# Side-chain replacements in a nanobody against ribonuclease P protein

The target is the ribonuclease P protein component from Acidithiobacillaceae.

Target sequence: MTAKAQPHGFERRYRLRHKAEIRRTLSEGRKRSFPELACYVLANDRGFARLGLAVSRKVGNAVLRNRVKRRLREAFRQSPWRDQGKDLMVVAKPASAQGSYQTLSMRVDAVLRP

Starting nanobody binder, numbered sequentially: QVQLVESGGGLVQAGGSLRLSCAASGSGGGFDTSGWYRQAPGKQRELVAVIVEEDYILYADSVEGRSTISSDNAKNTVYLQLSSLKPEDTAVYYCNARVKRDRYSPDLEDYWGQGTQVTVSS

Predicted starting complex, target first:
């Protein structure tokens, strides 16, 4: 029972989820645009990266959108740059459903890298 | 010079509706991220709604379910429809947008409109 809280606690601490923080990242963050993603990056003082996700309804149905979310979360988890103090808001565009995992992973790495 | 101009504010009865418009002139392209903020007297400016890429929308909890934001990049305009207005919605409403300063600018810049007063009477 208590061990099950770790994935959610870990996920919570690495999530960019409060509306004020998301708004700040979207308004003040540097934009990096790709065919698959619009990425917004804002420095933080936490010593680790946080991820916020939005998947466009134009991507497809809930199944496709959830798949894109899972792939982006995994790309973030696997990134060697997760220790960068960056808040990252990723808005996934329709092409994200058609792209490879490797392409999405490269985009996430590119925006987290110093 | 980029200039954002709001319109559609005014005095309205509680329960009524308003449509706010914000048009940009002088920009080098369409809106990237745009939205509406409001400031009641003595309060901090707060988010009402943001739209990104004409698609992703974030609403403040206080207006979710009774507001609609949309954008039309062909007209360089962002809209906010508010319905079921309450006296608490009384504020100056500001348009905000990130756009290129001109077509040669590599960076998006953040601009604010002058604000439009919305007053909801009980």
């Amino acid at each position: 029972m208590t061990a099950k809280a770790q994935p959610h606690g870990f996920e919570r601490r690495y999530r960019l989820r409060h509306k004020a923080e998301i708004r700040r990242t979207l308004s003040e963050g540097r934009k990096r645009s790709f065919p698959e993603l619009a990425c917004y990056v804002l420095a933080n003082d936490r010593g680790f990266a946080r991820l916020g996700l939005a998947v466009s309804r134009k991507v497809g149905n809930a199944v496709l959108r959830n798949r894109v979310k899972r792939r982006l979360r995994e790309a973030f988890r696997q990134s060697p740059w997760r220790d960068q103090g960056k808040d990252l808001m990723v808005v996934a565009k329709p092409a994200s459903a058609q792209g490879s995992y490797q392409t999405l992973s490269m985009r996430v790495d590119a925006v987290l890298r110093p | 010079q980029v200039q954002l101009v709001e319109s559609g504010g005014g005095l309205v009865q509680a329960g009524g509706s308003l449509r706010l418009s914000c048009a940009a002139s002088g920009s080098g392209g369409g809106f990237d991220t745009s939205g509406w903020y409001r400031q009641a007297p003595g309060k901090q400016r707060e988010l009402v709604a943001v739209i990104v890429e004409e698609d992703y929308i974030l609403y403040a909890d206080s207006v979710e379910g009774r507001s609609t934001i949309s954008s039309d990049n062909a007209k360089n305009t962002v809209y906010l429809q508010l319905s079921s207005l309450k006296p608490e919605d009384t504020a100056v409403y500001y348009c905000n947008a990130r756009v290129k300063r001109d077509r040669y600018s590599p960076d998006l810049e953040d601009y604010w409109g002058q604000g439009t007063q919305v007053t909801v009477s009980s």

All structures here are computed, as is every judgment that binding rises, falls or holds; nothing is measured.

## Y56Q

The starting binder is the current lead. Its Y56, in CDR2, rests against target A54, M89 and V91. Incorporating Y56Q is predicted to reduce affinity sharply. No reliable binding pose emerges, perhaps because a polar amide suits this nonpolar patch poorly.

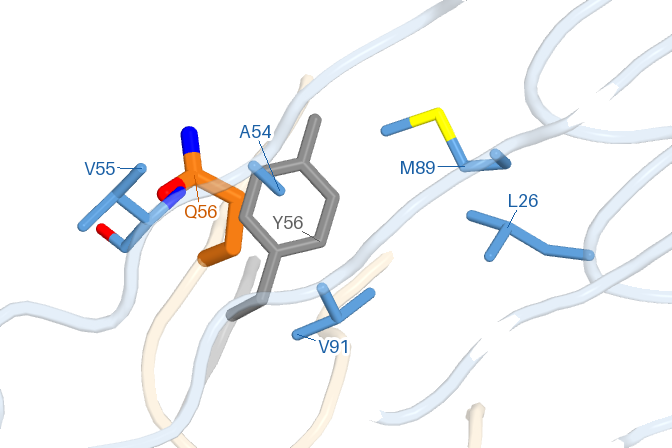
Y56Q near target A54, M89 and V91, with the old side chain gray, the new one orange and target residues blue. Here and below, any dashes link polar atoms that lie close in one sampled model; some don't hold up in repeat predictions, and the text doesn't count them.

## D32M and V52Y

Binder D32, in CDR1, forms a salt bridge with target K31 and a hydrogen bond with Y40. V52, in CDR2, lies against target L26 and Y40. Together, D32M and V52Y greatly decrease predicted affinity. The binder cannot be placed with confidence; lost charge, added bulk or both may be responsible.

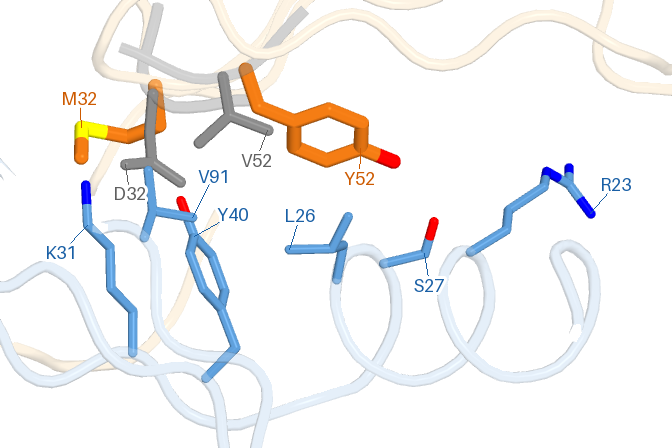
D32M and V52Y near target L26, K31 and Y40.

## T33N and Y56L

Binder T33, in CDR1, hydrogen-bonds to target Y40, while Y56 covers the nonpolar patch. With T33N and Y56L, the binder is expected to bind far less tightly. Its pose is uncertain, and this design cannot separate the two effects.

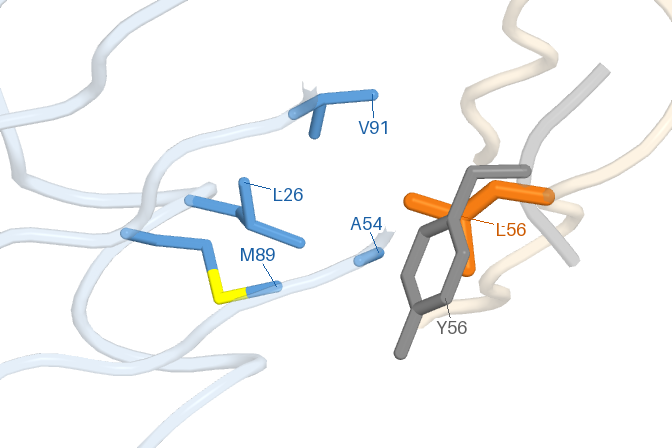
Y56L near target L26, A54, M89 and V91.

## D32I

This design replaces only binder D32, the partner of target K31 and Y40. Introducing D32I lowers predicted affinity steeply, leaving no dependable pose. Isoleucine can form neither side-chain bond, which suggests that the starting interface relies on an acid near K31.

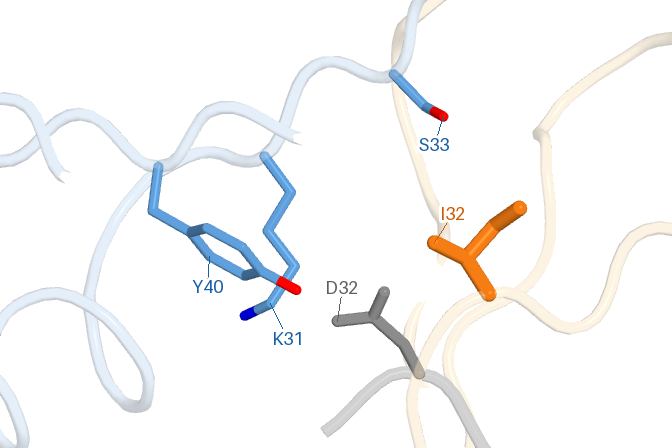
D32I near target K31, S33 and Y40.

## V52F

Binder V52 sits against target L26 and Y40. Modelled in complex with the target, the V52F variant is seemingly a weaker binder, with no trustworthy pose. Phenylalanine is still hydrophobic, so size is the likelier problem, consistent with the design carrying tyrosine here.

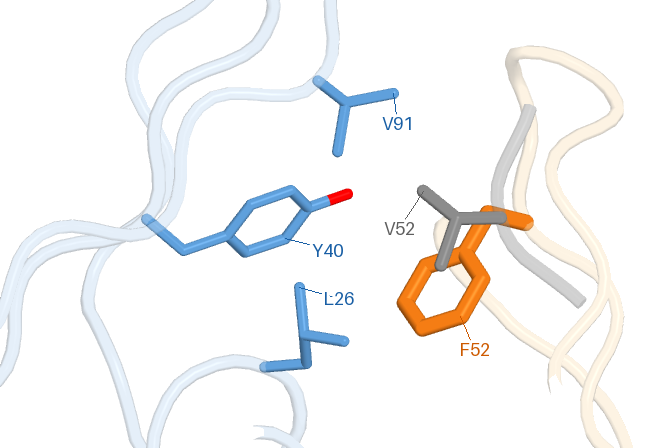
V52F near target L26, Y40 and V91.

## R98K

Binder R98, in CDR3, hydrogen-bonds to the backbone of target L26 and G29 and touches S27. Incorporating R98K is predicted to boost affinity greatly. Lysine keeps the G29 bond and lies against target Y40, while binder D107 gains a salt bridge with target R30. The slimmer side chain may let the loop settle better. This design becomes the current lead.

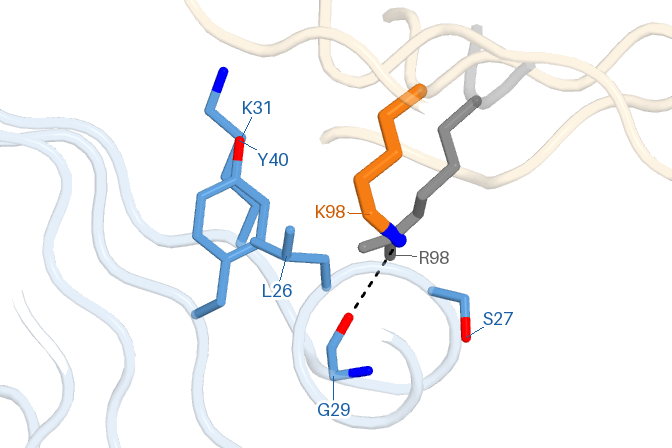
R98K near target L26, G29 and Y40.

## Y56N

In the current lead, binder Y56 touches target L26 as well as A54, M89 and V91. The Y56N change decreases predicted affinity. Asparagine finds no lasting partner and the pose shifts: binder P106 reaches target S33 and F34, but V52 leaves target V91. Again, an amide seems ill suited to the patch.

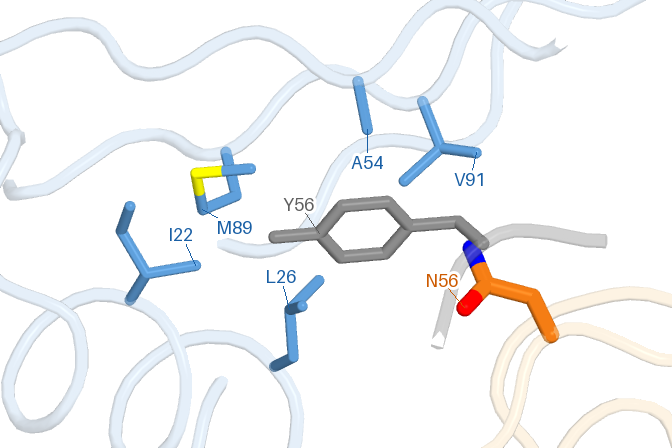
Y56N near target L26, A54, M89 and V91.

## P106V

Binder P106, in CDR3, has no persistent target contact in the current lead. With P106V, the binder is expected to bind less tightly. Valine reaches target F34, but the binder shifts, pulling K98 from target G29 and Y40, and V52 from target L26. Proline's rigidity may help shape the loop.

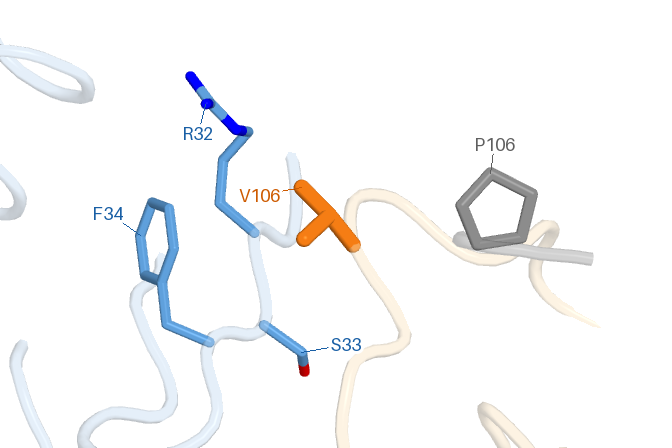
P106V near target R32, S33 and F34, with the old binder laid onto the new pose.

## Y59W and D107Y

Binder Y59, in CDR2, makes a backbone hydrogen bond to target K19, and D107 pairs with target R30. Introducing Y59W and D107Y lowers predicted affinity. The W59 backbone bonds to target R23 instead, Y107 lies against target R30 and R32, and binder Y56 loses target V91. Giving up the salt bridge may be costly, though neither replacement is tested alone.

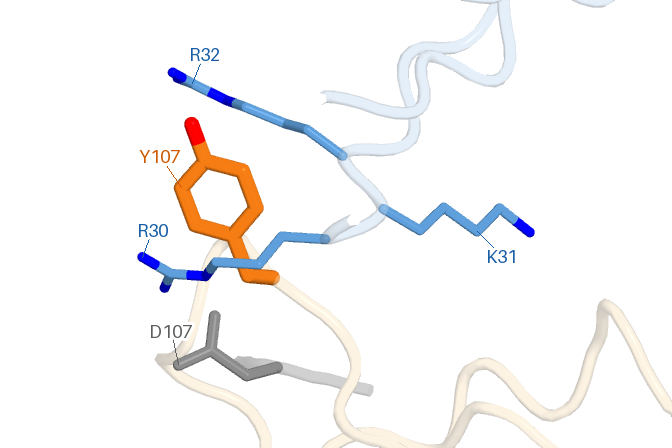
D107Y near target R30, K31 and R32.

## T33R and Y56W

Binder T33 touches and hydrogen-bonds to target Y40, and Y56 occupies the nonpolar patch. The modelled T33R and Y56W variant appears to be a much weaker binder, without a credible pose. Arginine may repel target K31, or tryptophan may crowd the patch.

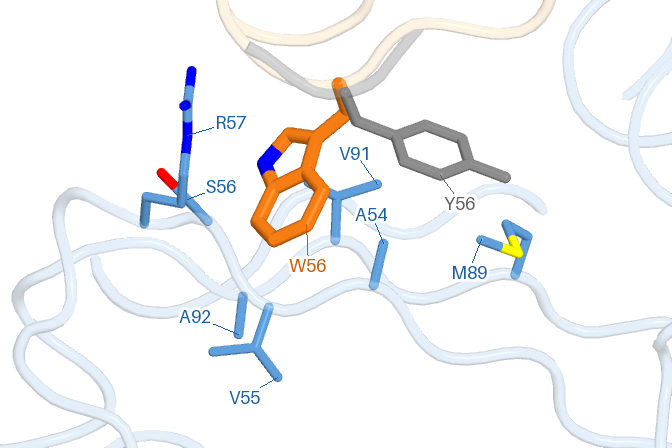
Y56W near target A54, M89 and V91, with the variant laid onto the earlier design's pose.

## Y56L and L108V

Binder Y56 contacts the nonpolar patch, and L108, in CDR3, rests on target K31. Incorporating Y56L and L108V is predicted to raise affinity substantially. L56 only grazes target L26, while V108 touches target K31 and R32. Binder Y37 and L47 engage target S27, and E53 hydrogen-bonds to target Y40.

The smaller side chains may permit a better overall seating, but neither earns the credit alone. Y56L fared badly alongside T33N in the starting binder, so context evidently matters. Both replacements join R98K in the current lead.

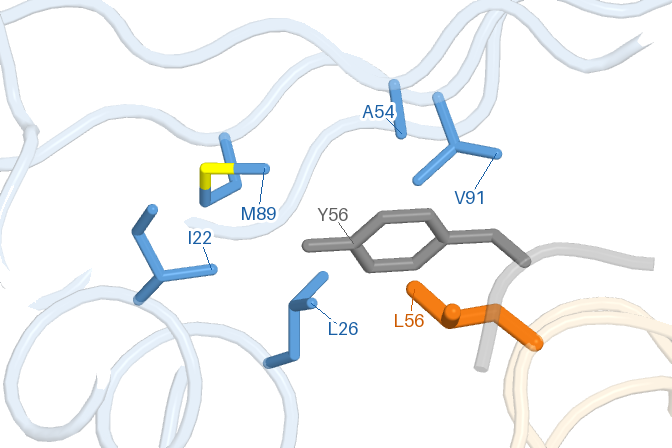
Y56L near target L26, A54, M89 and V91.

## S105A

Binder S105, in CDR3, only brushes target S33. The S105A change markedly decreases predicted affinity. Alanine brushes S33 too, while binder K100 loses its packing on that residue and V108 leaves target R32. New bonds also form, including a salt bridge from binder D107 to target R32, so the contacts do not explain so large a drop.

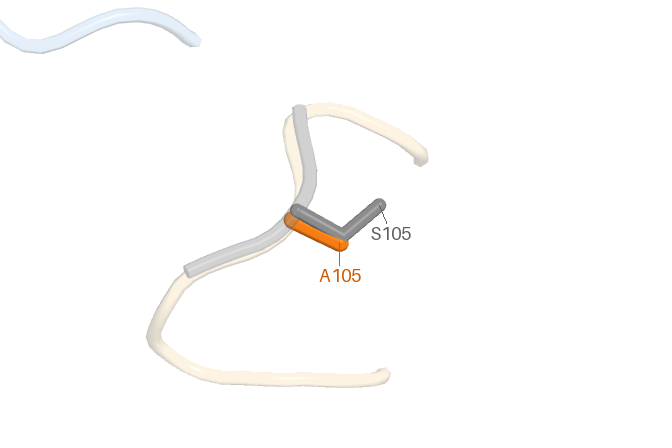
S105A, with no target residue close enough to be drawn.

## T33D

Binder T33 lies against target Y40 and hydrogen-bonds to it. With T33D, the binder is expected to bind more tightly. Aspartate keeps the hydrogen bond and adds a salt bridge with target K31, probably the source of the gain. Binder E53 also trades its bond to target Y40 for a backbone bond to K58. T33D is carried into the current lead.

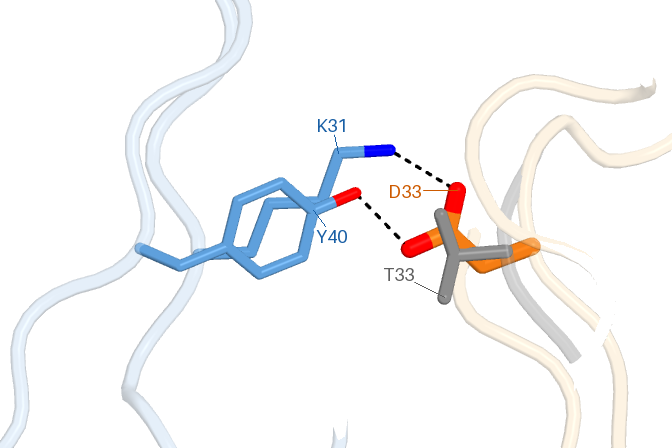
T33D near target K31 and Y40.

## K100L

Binder K100, in CDR3, touches target S33 and hydrogen-bonds to its backbone. Introducing K100L leaves predicted affinity about the same. Leucine scarcely reaches S33, suggesting that the bond contributes little overall. The current lead keeps K100.

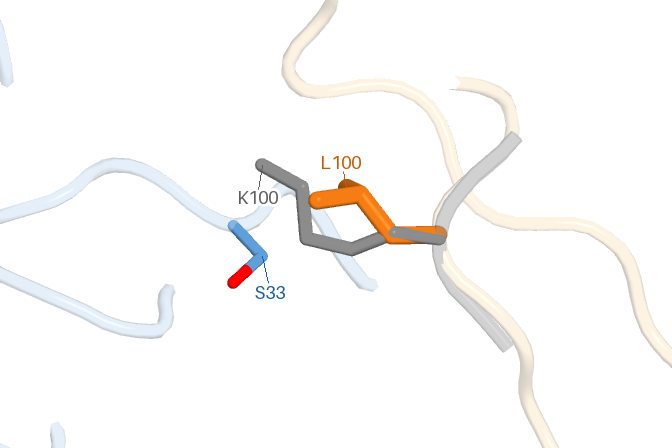
K100L near target S33.

## D55H

Binder D55, in CDR2, hydrogen-bonds to target S56 and rests against K58. In the model, the D55H variant is seemingly no different as a binder. Histidine retains contact with K58, but the S56 bond goes, as does binder E53's bond to target K58. Both appear dispensable, and D55 stays.

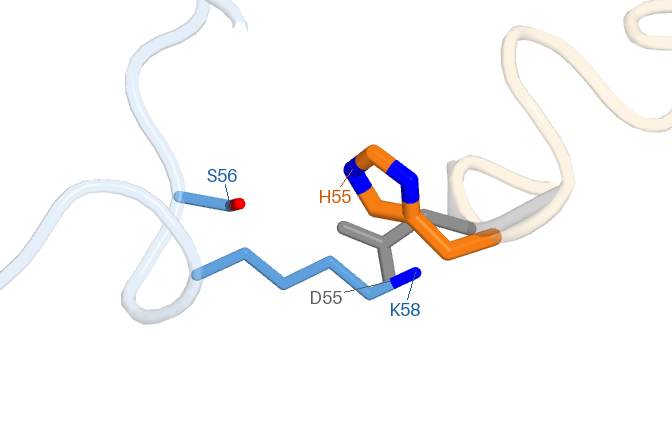
D55H near target S56 and K58.

## D32S

In the current lead, binder D32 makes only glancing contact with target K31. Incorporating D32S is not expected to alter affinity appreciably. Serine hydrogen-bonds to K31. Unlike the earlier replacements here, it stays polar and has binder D33 next door to supply the charge, which may explain the tolerance. D32 is retained.

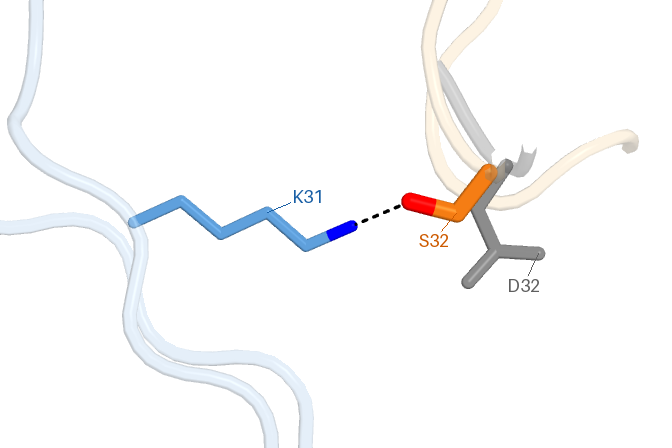
D32S near target K31.

## L56F

Binder L56 sits just within reach of target L26. The L56F change makes little difference to predicted affinity. Phenylalanine contacts target A54, S56 and V91, but binder E53 and D55 lose their contacts with target K58. The gains and losses may cancel, and L56 remains.

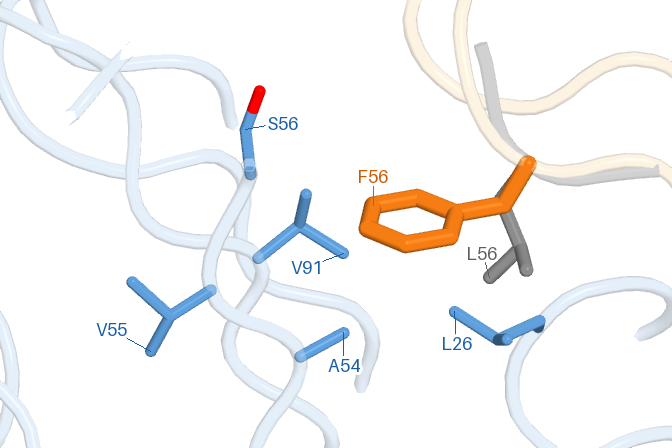
L56F near target A54, S56 and V91.

## D33L

Binder D33 forms a salt bridge with target K31 and a hydrogen bond with Y40. With D33L, the binder is expected to bind much less tightly. Leucine holds no steady contact, and binder E53 and D55 come away from target K58. Binder D32 resumes its salt bridge with K31 without making up the loss, suggesting that position 33 is the better place for the acid.

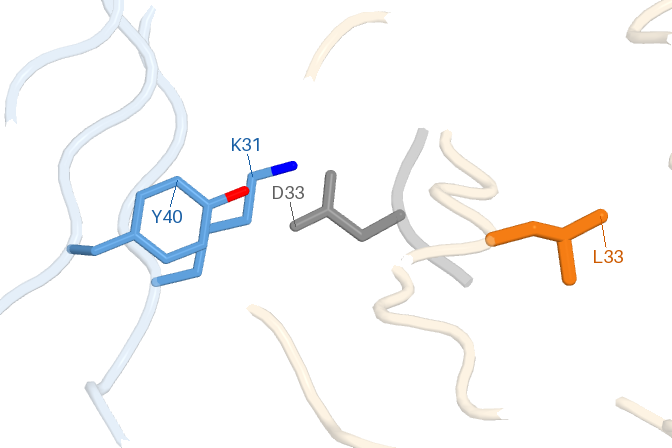
D33L near target K31 and Y40.

## The resulting design

The best design overall carries T33D, Y56L, R98K and L108V. It has a confidently modelled interface and is predicted to bind far better than the starting nanobody.

Final sequence: QVQLVESGGGLVQAGGSLRLSCAASGSGGGFDDSGWYRQAPGKQRELVAVIVEEDLILYADSVEGRSTISSDNAKNTVYLQLSSLKPEDTAVYYCNAKVKRDRYSPDVEDYWGQGTQVTVSS

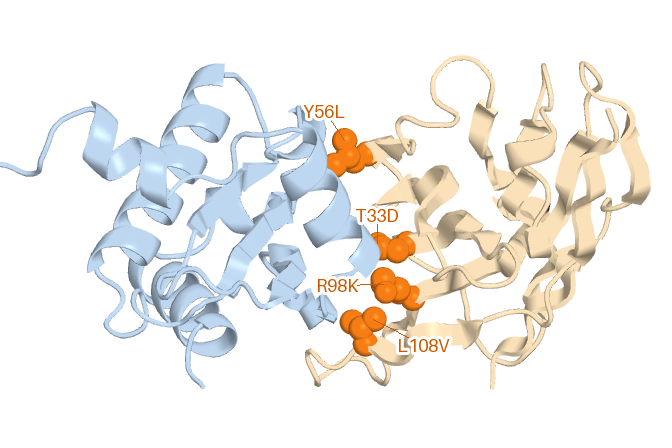
The whole final complex, with the target pale blue, the binder pale orange and side chains that differ from the start shown as orange spheres.

## What this target wants from a binder

The predictions favor acids facing this basic surface. Binder D33 engages target K31 and Y40, and E53 also pairs with K31. Framework D61 and E64 pair with target R23 and K19, respectively, though neither they nor E53 were varied.

The modelled nonpolar contacts favor moderate size. Binder V52 fits against target L26 and Y40, with L47 and L58 covering the neighboring helix. Position 56 accepts leucine or phenylalanine in the final setting. In CDR3, lysine is preferred to arginine at 98, and V108 is favored together with L56. S105 and P106 are best kept, while binder positions 32, 55 and 100 tolerate the replacements tried in the final design.

The predictions argue against aromatic rings at binder position 52, amides at 56, leucine at 33, and hydrophobic residues at 32 when it supplies CDR1's salt bridge. They also caution against chasing an extra contact that displaces existing ones.